Sequence changes in a helical minibinder modelled against ribosomal protein bL21

An isoleucine on one strand of the target stood out in the starting model, enclosed by side chains from successive turns of a binder helix. The target was large ribosomal subunit protein bL21 from an unclassified Candidatus Cloacimonadota, possibly a single domain of it, and the binder was a 74-residue minibinder with two helices joined by a loop. All structures and binding effects described here came from prediction, not from laboratory measurement.

Target sequence: MYAIVNFKGVQYKVQPNDVIKVPFIKDKEVENEVILDNVLLINDDKETEIGTPNLSDAKVIAELIEHKKDKKIIVFKKKRRKAYSKKQGHRQKFSKIRIKEIISTNV

Starting binder sequence: SIYAILIKITLRMIDIAFEIMDRINRKVDEIEEADDEDYDEEFYRMYDRMSRGANRMIMTLLDILRVLMRLDAQ

In silico complex, binder last:
Amino acid sequence: MYAIVNFKGVQYKVQPNDVIKVPFIKDKEVENEVILDNVLLINDDKETEIGTPNLSDAKVIAELIEHKKDKKIIVFKKKRRKAYSKKQGHRQKFSKIRIKEIISTNV
Amino acid sequence: SIYAILIKITLRMIDIAFEIMDRINRKVDEIEEADDEDYDEEFYRMYDRMSRGANRMIMTLLDILRVLMRLDAQ
């Protein structure tokens, strides 16, 4: 059994107990519940339910397990010296969530 | 039915698209963890384009799946 959800413009294929990396969730703390309510598809090995565009009565329950920040950029800028050739590419905040339950209704 | 076969193929293509996304994300994670001085902005732009491309492909495949399931229900 799995679901496809849309979260902040990105599609995720999720199953119970999966840990996925998502854009930083600023209004939640570790162990808080996260609800993914934009469910596009549920497949349970026998049937597939697909939304048009979403399944309005379906949701995925997850738990926030980790926030990560790239703190290196902040620590090295205390003096008047300019930043030198240090790389600053794809170091963005993200959150990790654990999928607990896929809830669907046959409507 | 022929539509049931096409539905299974479409679901497999969606799975493949997610596998590609997963590989892309792992590669980016490896680069970020290496803390490599060889920063390449063009490299990250390429990953961003590939990610958006995969997203559009997944959404197109979901649209196709909707049509096939509608036809199979007739």

That isoleucine, Ile50, lay against Leu62, Leu65, Arg66 and Met69 of the binder's second helix. On the first helix, Phe18 covered target Ile4, Gln11, Tyr12 and Lys13, while Asp15 and Asp29 formed salt bridges with target Lys13 and Lys21, respectively. Each variant was compared with the parent sequence, meaning the best design up to that point. Mutated positions always belong to the binder.

1. With histidine in place of Tyr44 and tyrosine in place of Leu62, both on the second helix, the variant was a poorer predicted binder. Tyr44 had rested against target His90, whereas the histidine found no lasting partner. Tyr62 kept the leucine's contacts with target Leu40 and Ile50 and added hydrogen bonds to the backbone of Leu40, Gly51 and Pro53. However, the binder shifted, and its Arg66 lost its own bonds to Gly51 and Pro53. The tyrosine may have displaced an interaction more than added one, although either mutation could have been responsible.

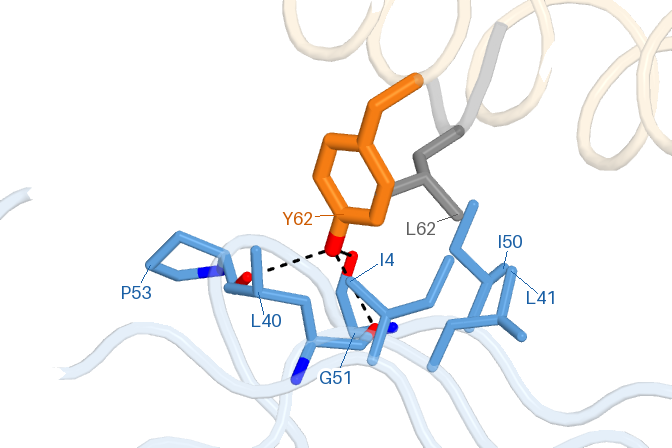
Tyrosine (orange) in place of Leu62 (gray), with target Ile4, Leu40, Leu41, Ile50, Gly51 and Pro53 in blue. Throughout, dashed lines are the polar contacts of just the one model drawn; only those that persist from model to model count as bonds in the text.

2. Glutamate in place of Asp35, in the loop, left the score about level with the parent sequence. Neither side chain engaged the target consistently, and the mutation preserved the negative charge while adding only a methylene group. The aspartate was retained.

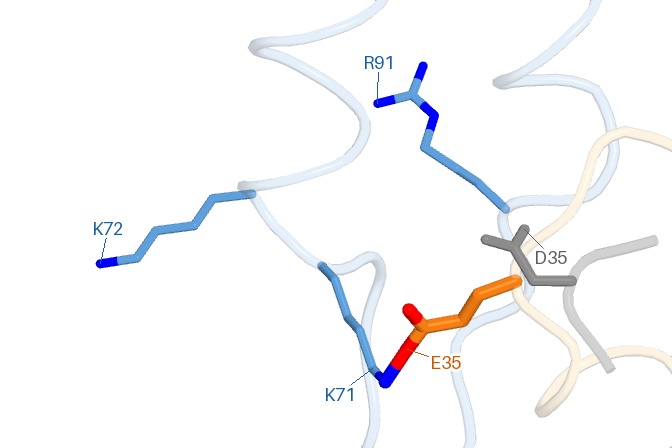
Glutamate in place of Asp35, with target Lys71, Lys72 and Arg91.

3. Glutamate in place of loop residue Tyr39, combined with tyrosine in place of Leu62, scored below the parent sequence. Position 39 made no stable contact in either form. Tyr62 again bonded to the backbone of target Leu40, Gly51 and Pro53, the binder again moved, and Arg66 again lost its backbone bonds. The recurrence alongside a different mutation suggested that the bulky tyrosine caused the rearrangement.

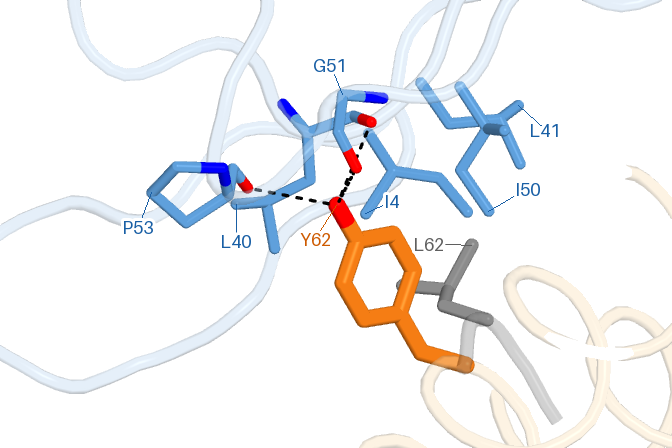
Tyrosine in place of Leu62, among target Ile4, Leu40, Leu41, Ile50, Gly51 and Pro53.

4. The modelled interface deteriorated with tyrosine in place of Asp36 and phenylalanine in place of Leu62. In the loop, Tyr36 only grazed target Lys87, where the aspartate had had no regular partner. Phe62 kept target Leu40 but exchanged Ile50 for Ile4, and binder Met69 lost touch with target Thr48. Because phenylalanine lacks tyrosine's hydroxyl, the rigid ring itself may have suited this hydrophobic patch less well than leucine, though position 62 was never changed alone.

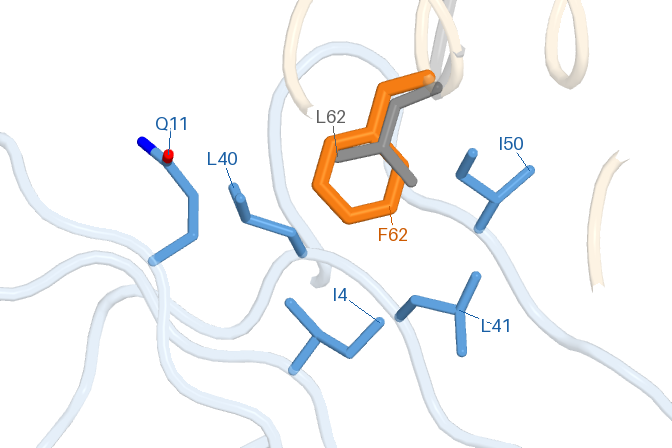
Phenylalanine in place of Leu62, with target Ile4, Gln11, Leu40, Leu41 and Ile50.

5. Proline in place of Lys8 and leucine in place of Phe43 gave a better predicted binder. Neither position, on the first and second helix respectively, held a contact with the target before or after. The binder nevertheless settled differently: its Glu32 gained a salt bridge with target Lys21, and Glu32 and Ala34 gained backbone hydrogen bonds with target Arg91. Proline can bend a helix and leucine is smaller than phenylalanine, so a change in the binder's own shape may have brought the loop region onto Arg91. The contributions could not be separated, and both mutations entered the parent sequence.

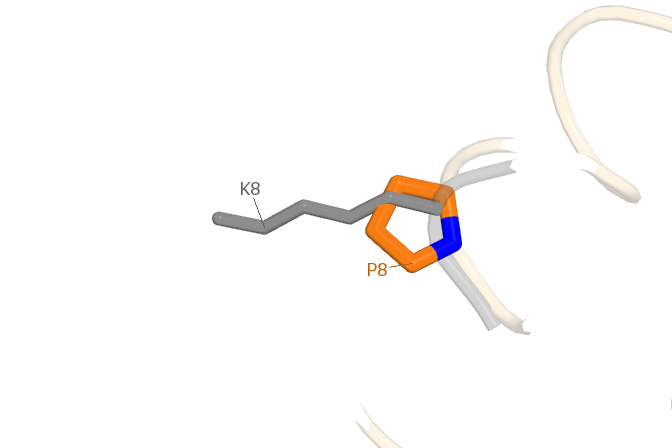
Proline in place of Lys8, with no target residue near enough to be drawn.

6. Tryptophan in place of Glu33, at the end of the first helix, was disfavored by the calculation. Neither residue made a persistent contact, but binder Asp36 came away from target Gln88. Trading an acid for a large aromatic group may have been unhelpful near a lysine- and arginine-rich stretch of the target, although the contacts gave no clear explanation.

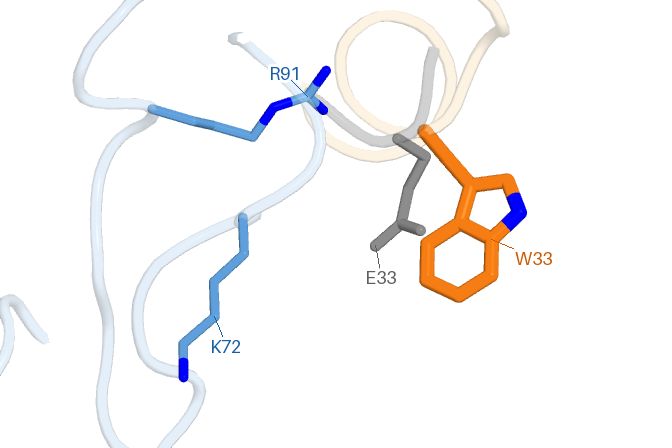
Tryptophan in place of Glu33, with target Lys72 and Arg91.

7. A variant with threonine in place of Ala17 and tyrosine in place of Ala54 scored above the parent sequence. These positions, one on each helix, stayed out of contact with the target. Elsewhere, binder Tyr39 came to rest on target Gly89, and binder Glu41 and Asn55 formed hydrogen bonds to the backbone of target His90 and Gln11, respectively, while the contact between binder Asp36 and target Gln88 disappeared. The larger side chains may have adjusted how the helices sat together. Both were carried forward, with no way to credit either individually.

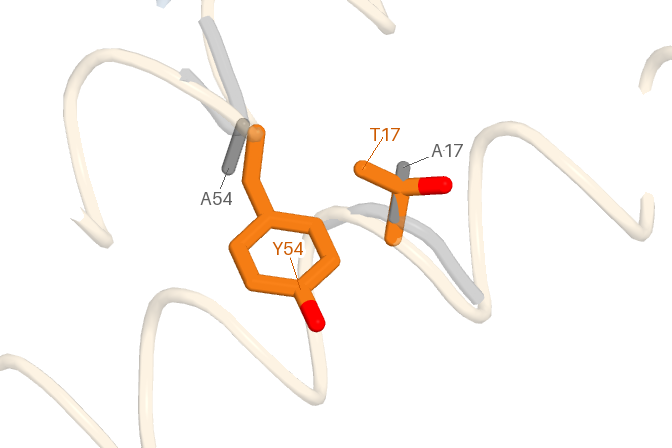
Threonine in place of Ala17 and tyrosine in place of Ala54, with no target residue close enough to show.

8. Aspartate in place of Glu32, together with lysine in place of Arg66, made no appreciable difference to predicted binding. On the first helix, Asp32 kept the backbone hydrogen bond with target Arg91 and added a salt bridge to it. On the second, Lys66 retained Ile50 but lost the arginine's contact with Thr52 and its bonds to the backbone of Gly51 and Pro53, consistent with lysine having fewer hydrogen-bond donors. A gain may have offset a loss, or neither may have mattered much. The parent sequence was kept.

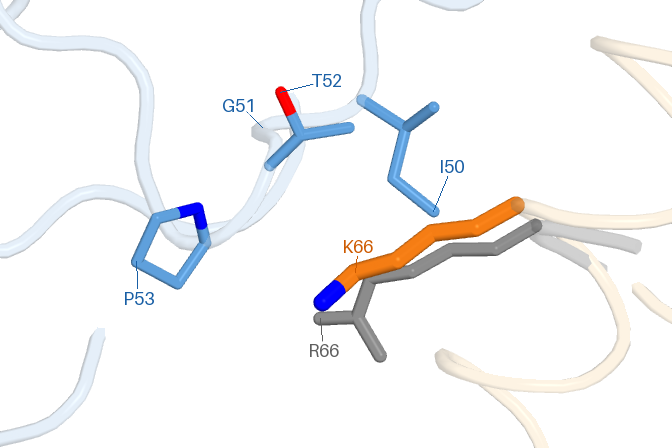
Lysine in place of Arg66, beside target Ile50, Gly51, Thr52 and Pro53.

9. Glycine in place of Glu37 and glutamine in place of Met69 produced a poorer predicted binder. The loop glutamate had brushed target Arg81, Lys86 and Gln88, and glycine reached none of them. On the second helix, Gln69 kept target Ile50 but lost Thr48, which binder Leu11 now touched. Binder Glu41 also lost its bond to His90, and Arg66 its contact with Ile50. A more flexible loop or a more polar side chain beside Ile50 could each have accounted for the decline.

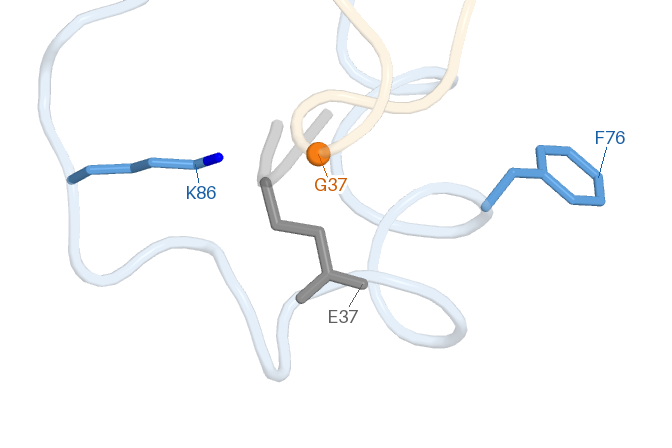
Glycine in place of Glu37, with target Phe76 and Lys86.

10. With glutamine in place of Glu41, early in the second helix, the calculation showed no preference. The glutamate had lain against target Gly89 and His90 and bonded to the His90 backbone. The neutral amide only skimmed His90, and binder Tyr39 left Gly89. These contacts therefore appeared to contribute little, and the mutation was not adopted.

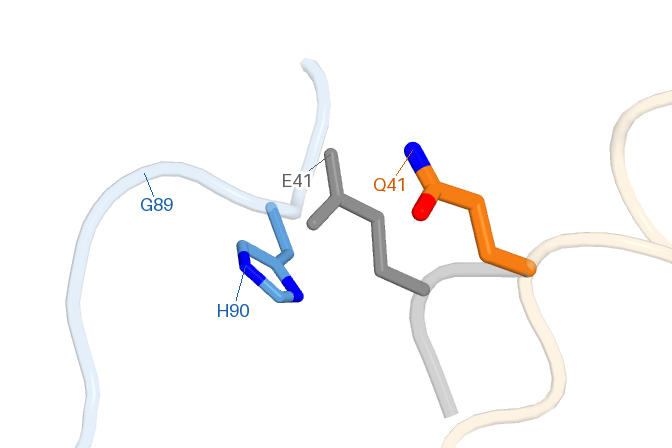
Glutamine in place of Glu41, next to target Gly89 and His90.

11. Leucine in place of Ser51, on the second helix, improved the modelled interface. Neither residue had a lasting contact with the target, and the only gain was that binder Arg66 fitted against target Gly51. Leucine favors helices more than serine does and may have steadied this one, but the contacts alone did little to explain the result. This variant became the parent sequence.

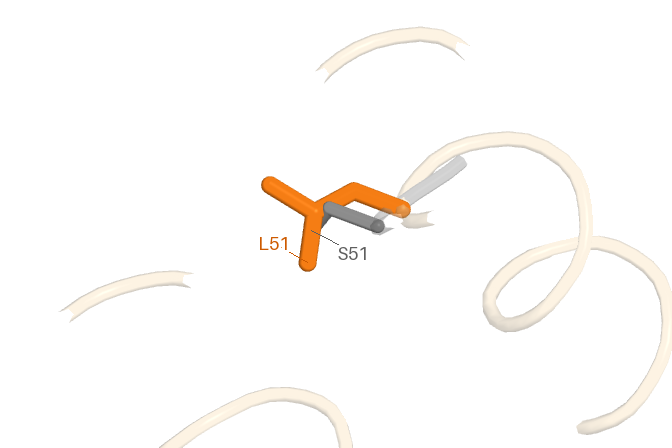
Leucine in place of Ser51, with no target residue within drawing range.

12. Aspartate in place of Ala34 and leucine in place of Tyr44 scored below the parent sequence. Ala34, in the loop, lost its backbone hydrogen bond with target Arg91, and leucine did not reproduce the contact that Tyr44 by then made with target Gln92. The binder shifted, and Arg91 also lost its backbone bond with binder Glu32, its salt bridge with Asp36 and its contact with Tyr39. This broad release of Arg91 was a plausible cause, though it could not be traced to one mutation.

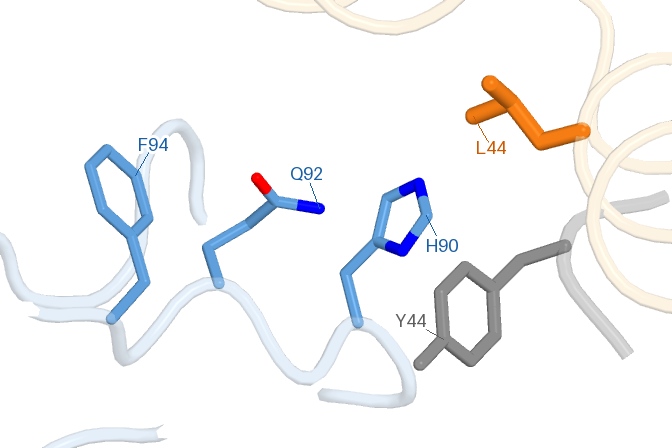
Leucine in place of Tyr44, with target His90, Gln92 and Phe94.

13. The calculation disfavored alanine in place of Glu32 combined with serine in place of Asp36. The backbone bond from position 32 and the salt bridge from position 36, both to target Arg91, gave way to glancing contacts of Ala32 with target Lys71 and of Ser36 with Val75 and Phe76. The binder moved, and Ala34 lost Arg91 as well. Removing these acids probably reduced the attraction holding the loop near the arginine.

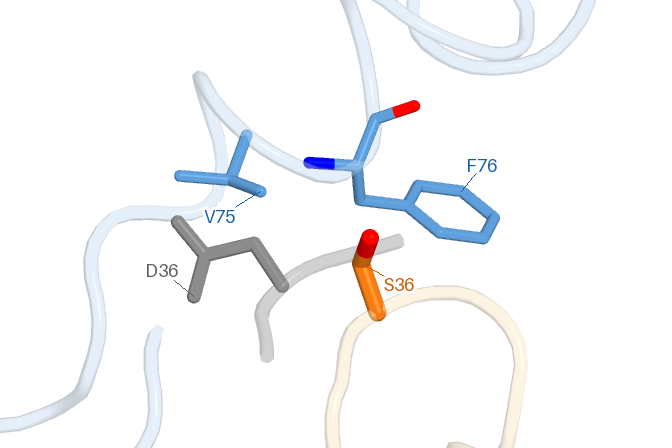
Serine in place of Asp36, with target Val75 and Phe76 and the earlier binder superimposed on the new pose.

14. Leucine in place of both Ala34 and Glu37, in the loop, scored about the same as the parent sequence. Leu34 kept the bond with target Arg91, as a main-chain interaction can with a different side chain. Leu37 lay against target Arg80, whereas the glutamate had only brushed Lys77. Binder Glu32 gained target Phe94, while Asn55 lost Val10 and Arg66 lost Gly51. The added hydrophobic surface brought no net benefit, and neither leucine was kept.

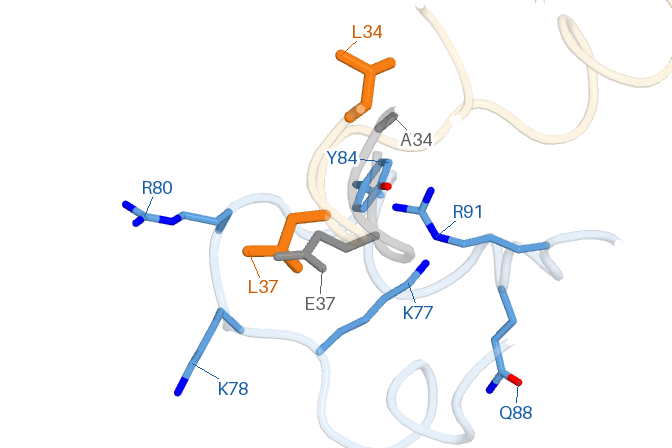
Leucine in place of Glu37 and Ala34, with target Lys77, Lys78, Arg80, Tyr84, Gln88 and Arg91.

15. Predicted binding was essentially unchanged with glutamate in place of Arg45 and aspartate in place of Asn55, both on the second helix. The arginine's marginal contact with target Gln92 vanished. Asp55 stayed against target Val10 but lost Gln11, including the backbone hydrogen bond, possibly because a carboxylate lacks asparagine's donor group. That bond seemed dispensable, and the parent sequence stood.

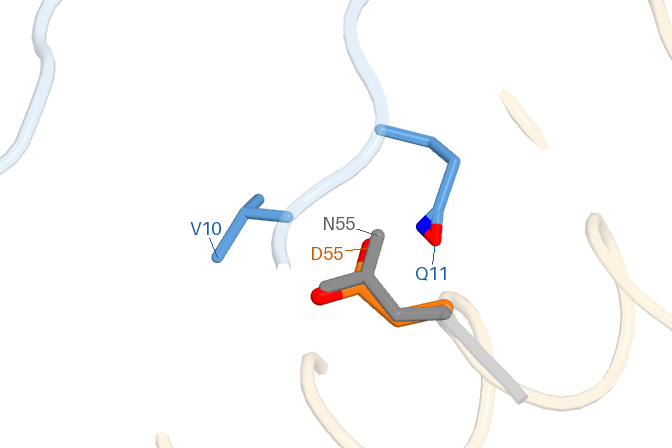
Aspartate in place of Asn55, beside target Val10 and Gln11.

16. Proline in place of Asp29, with aspartate in place of Glu37, gave a far poorer predicted binder. Pro29, on the first helix, could not maintain the salt bridge with target Lys21, and the shorter loop acid lost a faint contact with Lys77. Farther away, binder Leu62 lost target Leu41, and Arg66 no longer lay against Gly51 and Pro53. The proline was the likelier cause, since it removed a charge and could distort the helix, but it was not tested alone.

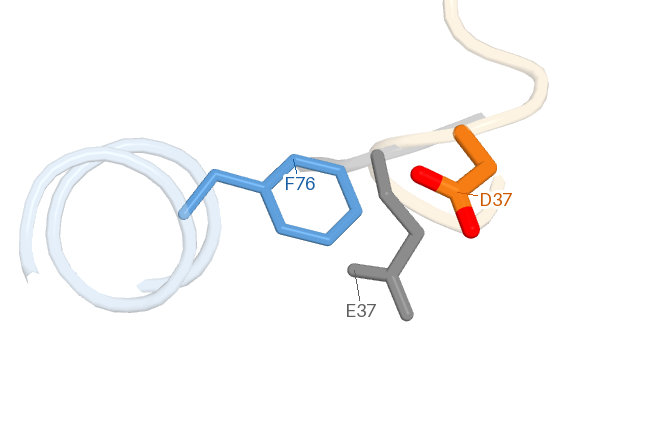
Aspartate in place of Glu37, with target Phe76 and the earlier binder overlaid on the new pose.

17. Glutamate in place of Arg45, on its own, scored level with the parent sequence. The slight contact with target Gln92 disappeared, and binder Asn55 lost target Val10. Tolerance of a charge reversal suggested that this second-helix position was peripheral, and the mutation was not retained.

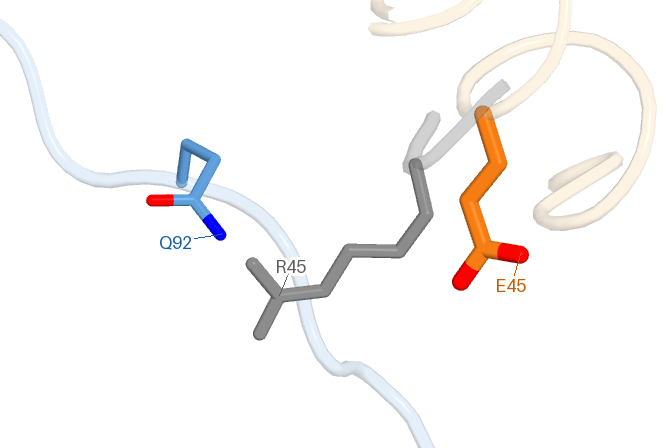
Glutamate in place of Arg45, near target Gln92.

The best design overall was variant 11, which carried Pro8, Thr17, Leu43, Leu51 and Tyr54. It was a far better predicted binder than the starting design, and its interface was modelled with confidence.

Final binder sequence: SIYAILIPITLRMIDITFEIMDRINRKVDEIEEADDEDYDEELYRMYDRMLRGYNRMIMTLLDILRVLMRLDAQ

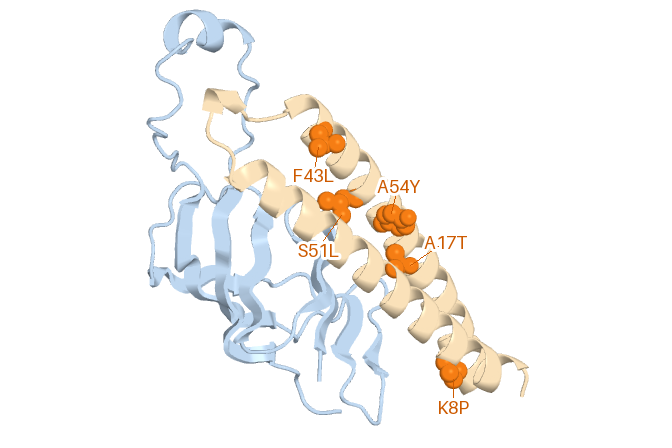
The final complex, with the target in pale blue, the binder in pale orange and side chains that differ from the start as orange spheres.

The predictions favored a binder that covered the target's Ile4, Leu40, Leu41 and Ile50 patch with aliphatic side chains, notably Leu62, Leu65 and Met69, and held Ile58, Met59 and the aromatic Phe18 against target Gln11. Phe18 and several of these neighbors were never varied, so their importance rested on the models alone. Acids at binder positions 15, 29 and 36 complemented target Lys13, Lys21 and Arg91, and the backbone at positions 32, 34 and 35 also engaged Arg91. Arg66 bonded to the target backbone at Gly51 and Pro53, although lysine was tolerated in combination, and the polar contacts of Glu41, Arg45 and Asn55 appeared replaceable.

The calculation disfavored tryptophan at position 33 and, always alongside another mutation, aromatic rings at 62, proline at 29, glutamine at 69, replacement of Tyr44 and removal of the acids near target Arg91. Every predicted gain came from positions without direct target contact, which suggested that this target favored keeping the contact residues while adjusting the helices that presented them.